The binder covers two neighbouring features of its target, a PemK-like protein from Cyanobacteriota: a helical face that mixes acidic and hydrophobic side chains, and a short strand with its flanking loops. The binder is a nanobody, numbered sequentially along its chain, as is the target. All structures and changes in binding described here are computed, and none has been confirmed by experiment.

Target sequence: MTTILPGEFWVAELPFTSGKISKKRPVLVLWLDGQDVVVAAVTSAKPRSRMDIELEDWAASGLRVASTVRLSRLDCLETSLLLGKIGQISPSDAETVKEIWDLEIKPQF

Starting nanobody: EVQLVESGGGLVQAGESLRLSCAASGSTSDIEIMGWYRQPPGKQREGVAAIYVGGKTTYAESVKGRFAISKANAKNTVYLQMNSLRPEDTAVYYCKVRAGYLNYWGQGTQVTVSS

This is the structural model for those sequences.
Amino acid sequence: MTTILPGEFWVAELPFTSGKISKKRPVLVLWLDGQDVVVAAVTSAKPRSRMDIELEDWAASGLRVASTVRLSRLDCLETSLLLGKIGQISPSDAETVKEIWDLEIKPQF
Amino acid sequence: EVQLVESGGGLVQAGESLRLSCAASGSTSDIEIMGWYRQPPGKQREGVAAIYVGGKTTYAESVKGRFAISKANAKNTVYLQMNSLRPEDTAVYYCKVRAGYLNYWGQGTQVTVSS
């Protein structure tokens, strides 16, 4: 029985945009919905959009390299695709994510 | 590029007030969020208050009703009025500014509240 909590970083199996190939990538768990989980992609690339958050406390959160949360890259996955827990977002980084969510994440219509 | 300078920290008695200031300079036209974070001794840094470009403010639950965030747009300066201070408010307080897609941090100012 896997316990997954919001604010945790996990290794997840994510398909490419084409849907034919998948890769194992870190993700940030945003919320759970039954047997599904909504996640944001995590990358080692530097921020390149207004929806990117460079993590200050990535090492304390269990990530191996400087990492960026991409709020433009959301997915809804079955919880079985979360393969292993990496760690948890720091309070400061969590607040930054919530701030950018509040500012940027809304329908443009 | 944004540079931040905090001021106003110090040593006060429980129940007293302090006002922190953070002046932003440089490329300030893109500022969308200004805020305050704090790092208590031996703890991780946490959010305290933020003010958004549209005027919305947010507060940590532990400071609601005691702290007030405001800004002077003409000076690109954000303030934190801290009233009814408690020993648990002791921390290094950091100014943070979000501009474009980057976060900028001040060097921190120490606030110490003695009982």

In the starting model, the nanobody's CDR1, CDR2 and framework lie along the target's helical face, from P91 to L103. CDR3 reaches from that face to the target loop P47 to R50. This design is the first running best.

## Variant 1: K56H and K96S

Built from the running best, the variant with K56H in CDR2 and K96S in CDR3 is predicted to be much the weaker binder. Before the replacements, K56 forms a salt bridge with target D102, while K96 pairs with target E99 and hydrogen-bonds to T96. The variant finds no reliable placement. Losing two positive charges opposite an acidic surface is a plausible cause, and both lysines stay.

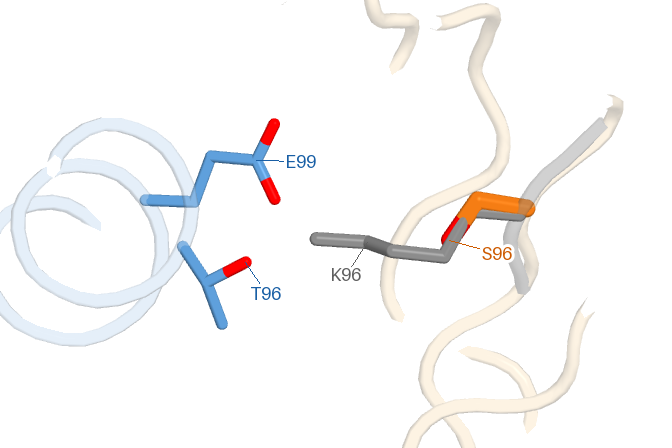
K96S is overlaid on the earlier pose near target T96 and E99, with the old side chain gray, the new one orange and the target's residues blue. Here and below, any dashes link polar atoms that lie close in one sampled model; the text counts only contacts that most of the models share.

## Variant 2: G100K and N103Q

With G100K and N103Q, both in CDR3, predicted affinity improves. K100 only grazes target R50, as the glycine does. At position 103, asparagine just brushes target T96, whereas glutamine, one methylene longer, hydrogen-bonds to the target's E54 backbone and to E56. That extra reach may explain the gain, though the replacements are not tested apart. This variant becomes the running best.

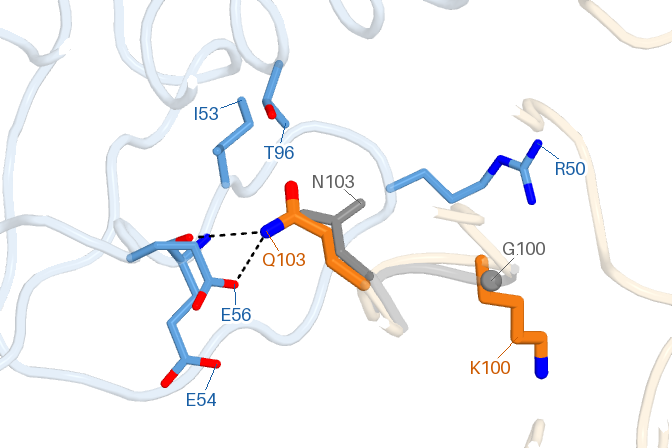
N103Q and G100K are shown with target R50, I53, E54, E56 and T96.

## Variant 3: Y101F and Q103R

The modelled outcome of Y101F and Q103R, both in CDR3, is a large loss of engagement. Y101 rests on target P47, R48 and S49, but phenylalanine lies against R50 instead. R103 keeps the bond to the target's E54 backbone, yet only packs against E56 and T96. The binder's R98 loses its bond to the target's D52 backbone, suggesting a disturbed CDR3 for which a new salt bridge from framework R45 to target E56 does not compensate. Neither replacement is kept.

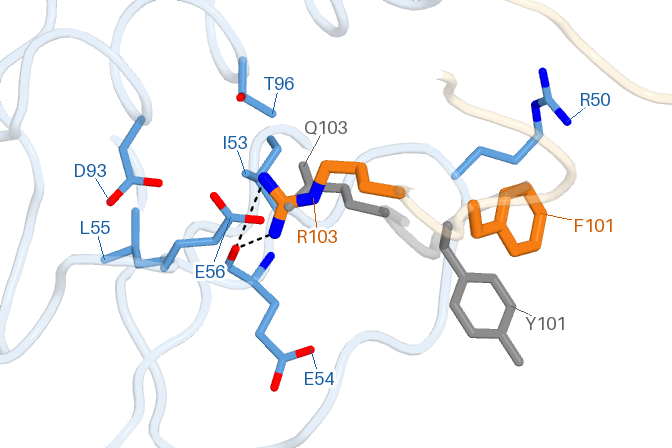
Q103R and Y101F are shown with target residues including R50, E54, E56 and T96.

## Variant 4: V53P and K100G

The interface with V53P in CDR2 and K100G in CDR3 is predicted to be about as good as that of the running best. Proline packs against target L103, which valine only skims. Glycine gives up a marginal contact with target R50, and the binder's Q103 loses its bond to target E56. These changes may be minor or may cancel. The running best stands.

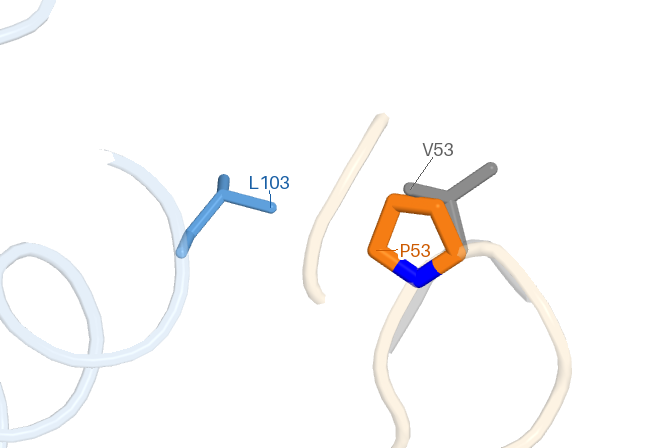
V53P is shown beside target L103.

## Variant 5: E32T, K100G and L102H

For E32T in CDR1, with K100G and L102H in CDR3, the prediction is improved binding. E32 forms a salt bridge with target R50 but also sits near the like charge of target E104. Threonine sheds both interactions and still packs on target L103. Position 100 remains at the fringe of target R50.

L102 has no lasting contact, whereas histidine, with a ring that is both flat and polar, rests on target P47 and hydrogen-bonds to E54. The binder's R45 gains a bond to target S92 and its Y101 adds contact with target R50, although Q103 loses its bond to target E56. Relieved repulsion and the new histidine contacts could both contribute. This variant becomes the running best, with glycine restored at position 100.

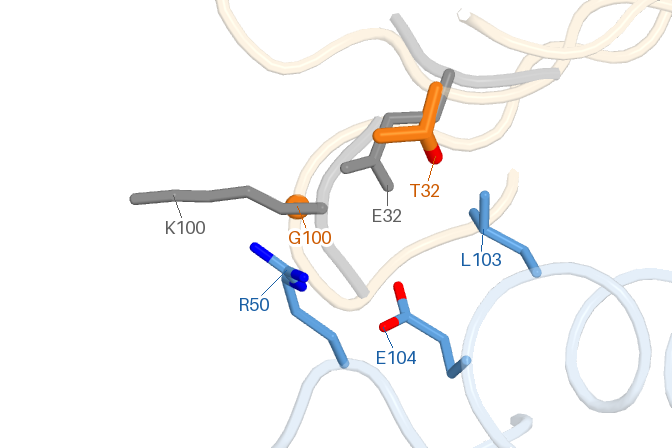
E32T and K100G are shown with target R50, L103 and E104.

## Variant 6: K96N, Y101M and H102Q

After K96N, Y101M and H102Q, all in CDR3, predicted binding is far worse than that of the running best. The replacements remove the charge that pairs with target E99 and both rings that rest on the target loop around P47. No dependable complex emerges, so their separate effects cannot be read. All three are dropped.

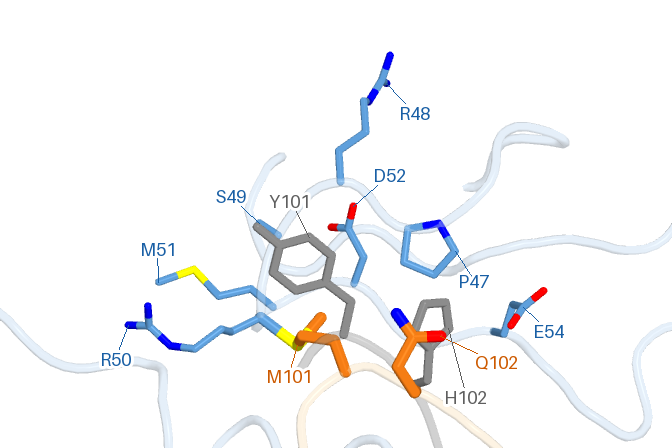
Y101M and H102Q are shown with target P47 through D52 and E54.

## Variant 7: A50E and Y52V

The variant carrying A50E and Y52V in CDR2 is expected to bind much more weakly. In the running best, Y52 lies across target E99, D102 and L103 and hydrogen-bonds to D102. Valine makes no sustained contact. E50 presses a negative charge against target E99, which alanine hardly reaches, and the backbone bond from framework R45 to target S92 disappears. Lost packing and repulsion probably compound each other, and the variant is set aside.

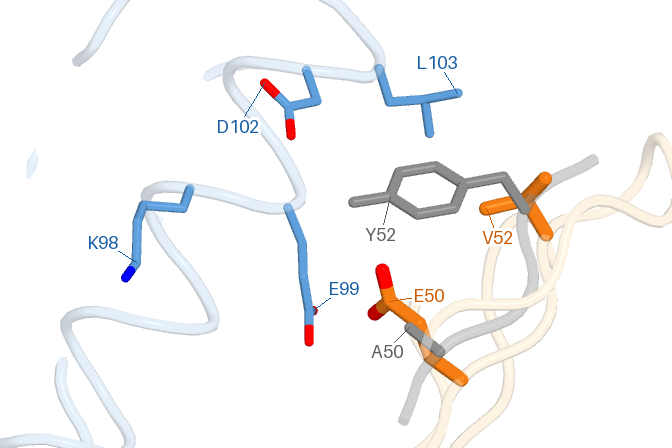
Y52V and A50E are shown with target K98, E99, D102 and L103.

## Variant 8: Y52F, K56H and R98K

With Y52F and K56H in CDR2 and R98K in CDR3, predicted affinity is severely compromised. F52 keeps the tyrosine's packing but has no hydroxyl to offer target D102, and H56 loses the salt bridge to that same aspartate. R98 hydrogen-bonds to the target backbone at both R50 and D52, while lysine, lacking the broad guanidinium group, holds only D52. The binder's Y101 and H102 also leave target P47. The combined loss of polar contacts is a likely cause, and nothing is carried forward.

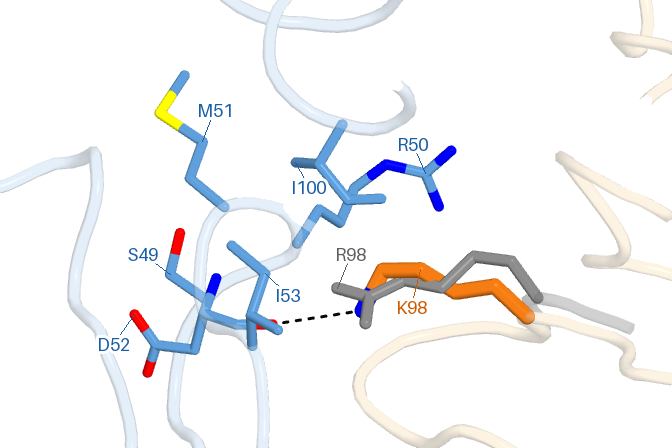
R98K is shown with target S49 through I53 and I100.

## Variant 9: Y52F and G100A

The computed outcome of Y52F in CDR2 and G100A in CDR3 is a large loss. F52 retains only target E99, and A100 loses the glycine's faint contact with target R50. The whole binder shifts, its I33 leaving target E99 and L103 and its K56 pairing with target E95. The tyrosine hydroxyl may help fix the binder's position, although alanine could also alter the shape of CDR3. The running best is unchanged.

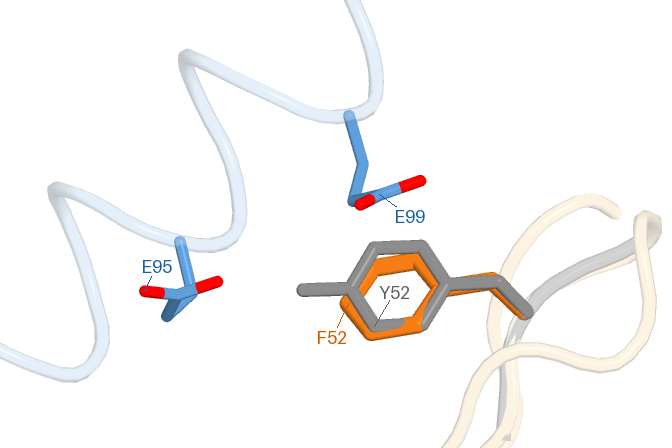
Y52F is shown near target E95 and E99, with the old binder overlaid on the new pose.

## Variant 10: Y52S and R98K

The interface with Y52S in CDR2 and R98K in CDR3 is predicted to be far worse than that of the running best. Serine removes the ring spanning target E99, D102 and L103, and lysine replaces the arginine that grips the target backbone at R50 and D52. The model settles on no convincing arrangement, perhaps because both parts of the site are weakened together. Y52 and R98 stay.

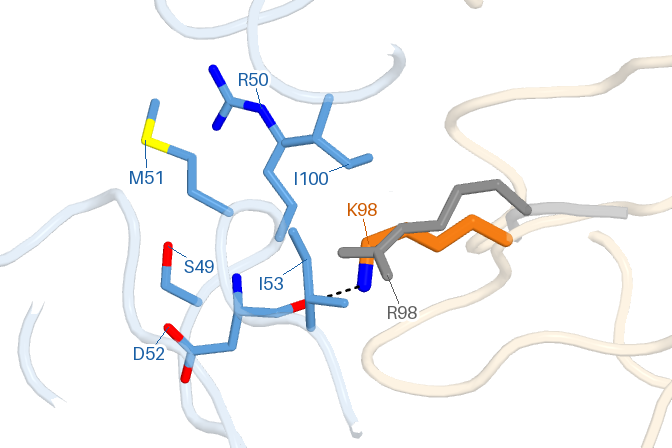
R98K is shown among target S49, R50, M51, D52, I53 and I100.

## Variant 11: A50V and H102I

For A50V in CDR2 and H102I in CDR3, the prediction is poorer binding. V50 packs against target E99 more fully than alanine does, but brings only hydrocarbon to a charged residue. I102 keeps neither the histidine's contact with target P47 nor its bond to E54, and framework R45 loses a bond to target S92. Like leucine before it, this aliphatic side chain seems ill suited to position 102. The pair is not kept.

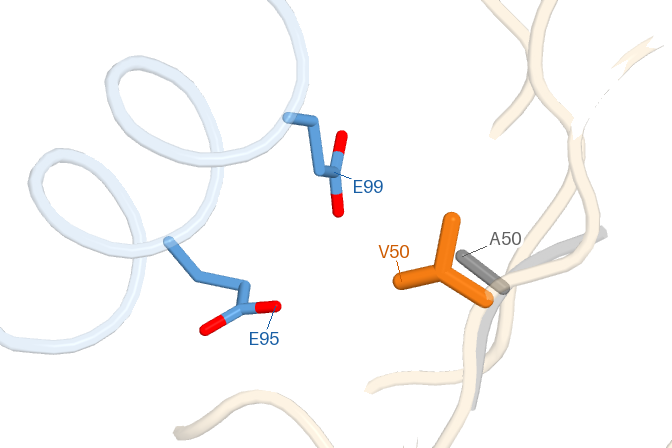
A50V is shown with target E95 and E99.

## Variant 12: Y52N and Y101V

After Y52N in CDR2 and Y101V in CDR3, modelled binding falls far below that of the running best. N52 trades the tyrosine's contacts for hydrogen bonds to the target's L103 backbone and E104. V101 touches only P47 of the target loop that tyrosine covers through R50. Framework Y37 and R45 also lose contacts with target S92. New hydrogen bonds apparently cannot make up for two broad aromatic surfaces, and both tyrosines remain.

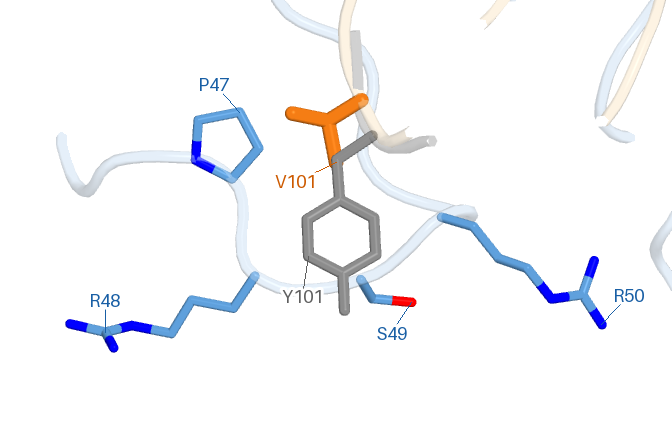
Y101V is shown with target P47, R48, S49 and R50.

## Variant 13: R98S and Y101K

The variant with R98S and Y101K in CDR3 is predicted to be a far weaker binder, and it is discarded. Serine is too short to copy the arginine's backbone bonds and its packing on target I100. Lysine replaces a ring with a positive charge where the target already has R48 and R50. Either could explain why no trustworthy pose is found.

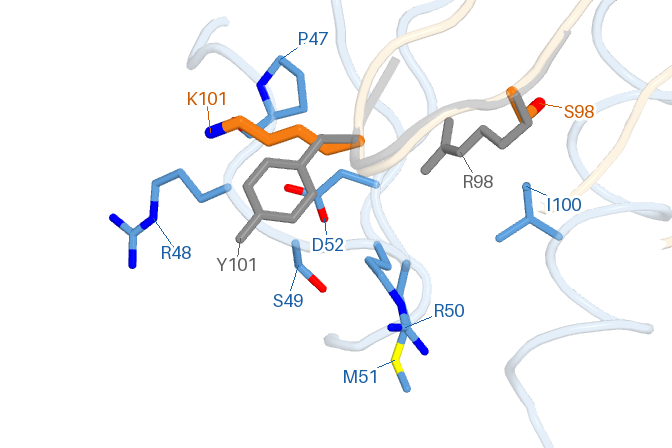
Y101K and R98S are overlaid on the earlier pose near target P47 through D52 and I100.

## Variant 14: I33V and Q103N

With I33V in CDR1 and Q103N in CDR3, expected affinity is reduced. Each replacement removes one carbon. I33 packs against target E99 and L103, which valine only grazes. Q103, which in the running best packs on target T96, gives way to an asparagine that just brushes I53 and T96. Both positions appear to benefit from reach, and the longer residues stay.

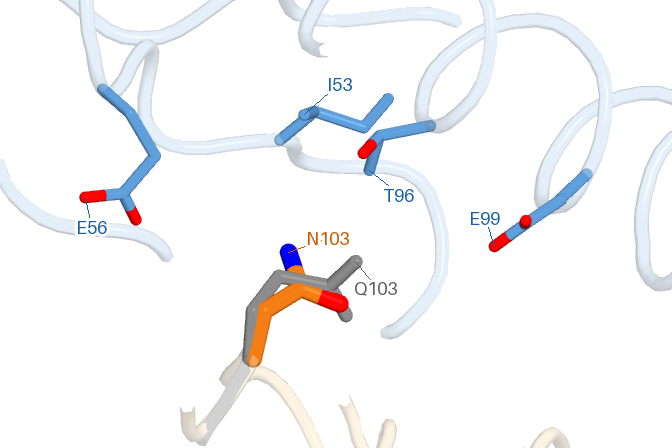
Q103N is shown with target I53, E56, T96 and E99.

## Variant 15: I33S and Y101F

The predicted outcome of I33S in CDR1 and Y101F in CDR3 is a large loss. Serine removes the hydrophobic bulk facing target E99 and L103, while phenylalanine strips the hydroxyl from the ring on the target's P47 loop. With no reliable complex to inspect, the loss cannot be assigned to either. Neither is retained.

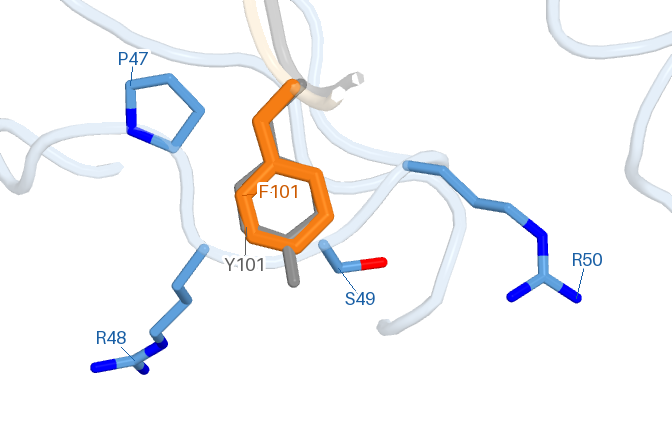
Y101F is shown with the target loop from P47 to R50.

## Variant 16: I33F, Y52I and V53D

The interface with I33F in CDR1 and with Y52I and V53D in CDR2 is expected to be much worse than that of the running best. All three original residues touch target L103, V53 only lightly. The replacements enlarge one side chain, remove a ring and add a charge, plausibly spoiling the fit around that leucine. The variant has no well-defined pose and is dropped.

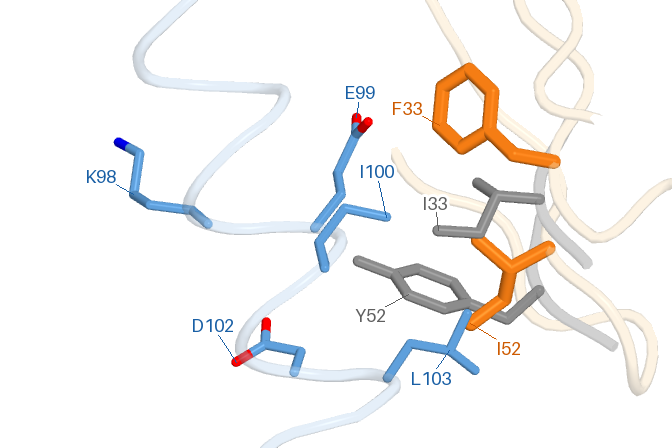
Y52I and I33F are shown with target K98, E99, I100, D102 and L103.

## Variant 17: A50R and K56R

For A50R and K56R in CDR2, the prediction is much poorer binding. The binder's new R50 forms a salt bridge with target E56 and hydrogen-bonds to T96 and the S92 backbone. R56 pairs with target E95 and E99 in place of D102. These contacts belong to a shifted pose, in which the binder's I33 leaves target E99 and L103. Added salt bridges seem to be a poor exchange for the original fit, and the running best stands.

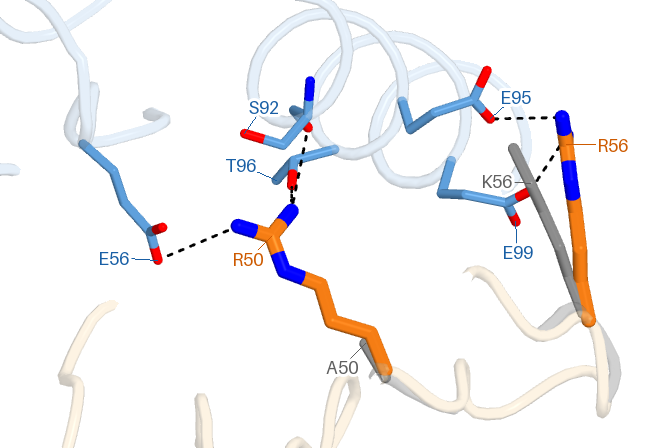
A50R and K56R are shown with target E56, S92, E95, T96 and E99, with the old binder overlaid on the new pose.

## Variant 18: T32Y and Q103N

After T32Y in CDR1 and Q103N in CDR3, computed binding is worse than that of the running best. Y32 keeps the contact with target L103 and adds R50, but the binder's Y52 no longer packs on target D102. N103 again only skims target T96. The recurrence of Q103N in a predicted loss supports glutamine here, without proving the point. Neither replacement is adopted.

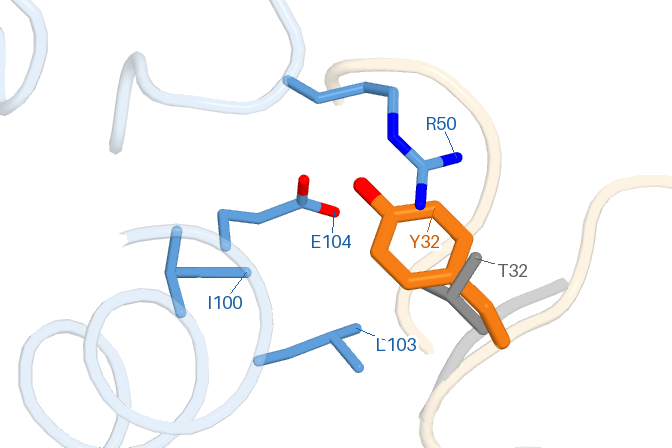
T32Y is shown with target R50, I100, L103 and E104.

## Variant 19: A50I and Y52H

The variant with A50I and Y52H in CDR2 is predicted to bind far more weakly. I50 packs against target E99, which alanine scarcely meets. H52 holds only target L103, losing the tyrosine's contacts with E99 and D102, and framework R45 loses a bond to target S92. The smaller ring apparently cannot span the helix as tyrosine does. The pair is not kept.

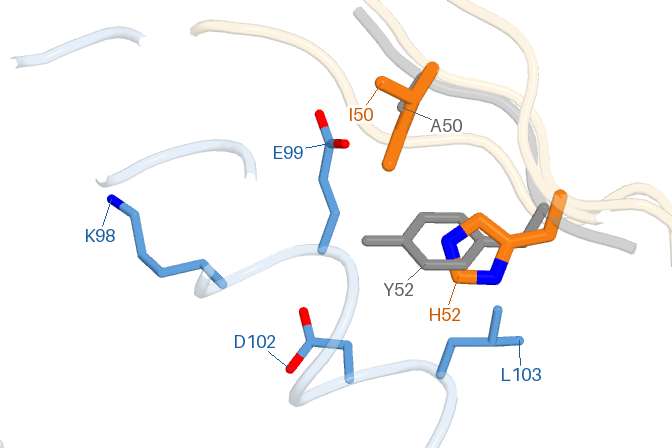
Y52H and A50I are shown with target K98, E99, D102 and L103.

## What the target asks of a binder

The best design overall is variant 5, which carries E32T, L102H and N103Q. It is predicted to bind far better than the starting nanobody, with a confidently modelled interface.

Final nanobody: EVQLVESGGGLVQAGESLRLSCAASGSTSDITIMGWYRQPPGKQREGVAAIYVGGKTTYAESVKGRFAISKANAKNTVYLQMNSLRPEDTAVYYCKVRAGYHQYWGQGTQVTVSS

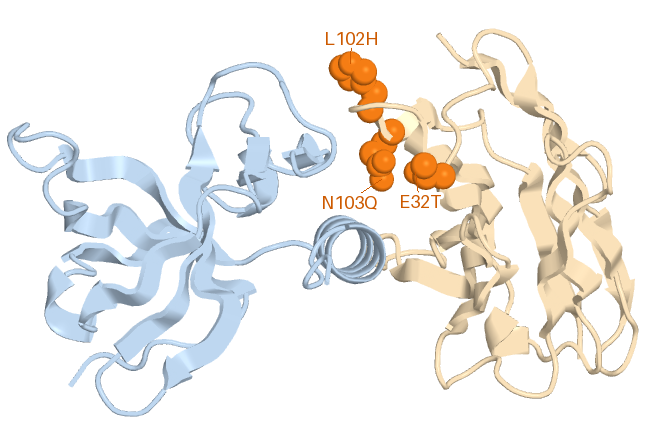
The final complex is shown with the target pale blue, the binder pale orange and the side chains that differ from the start as orange spheres.

Because every variant combines replacements, the preferences at single positions are inferences. Along the helical face, the predictions favor lysines at binder positions 56 and 96, opposite target D102 and E99, and isoleucine at 33 against target E99 and L103. Position 52 calls for tyrosine, which offers both a broad ring and a hydroxyl for target D102, and every variant that replaces it is predicted to be far worse. A small, uncharged threonine suits position 32, near target E104. Framework Y37, Q44, R45 and W105 complete the interface, but their alternatives are untested.

In CDR3, the predictions favor arginine at 98 for the target backbone at R50 and D52, tyrosine at 101 across the target's P47 loop, histidine at 102 for target P47 and E54, and glutamine at 103 beside target T96. Glycine suffices at position 100.

The predictions argue against enlarging the binder's A50, placing negative charge beside the acidic helix, replacing either tyrosine at 52 or 101, and accepting new salt bridges at the price of a shifted pose.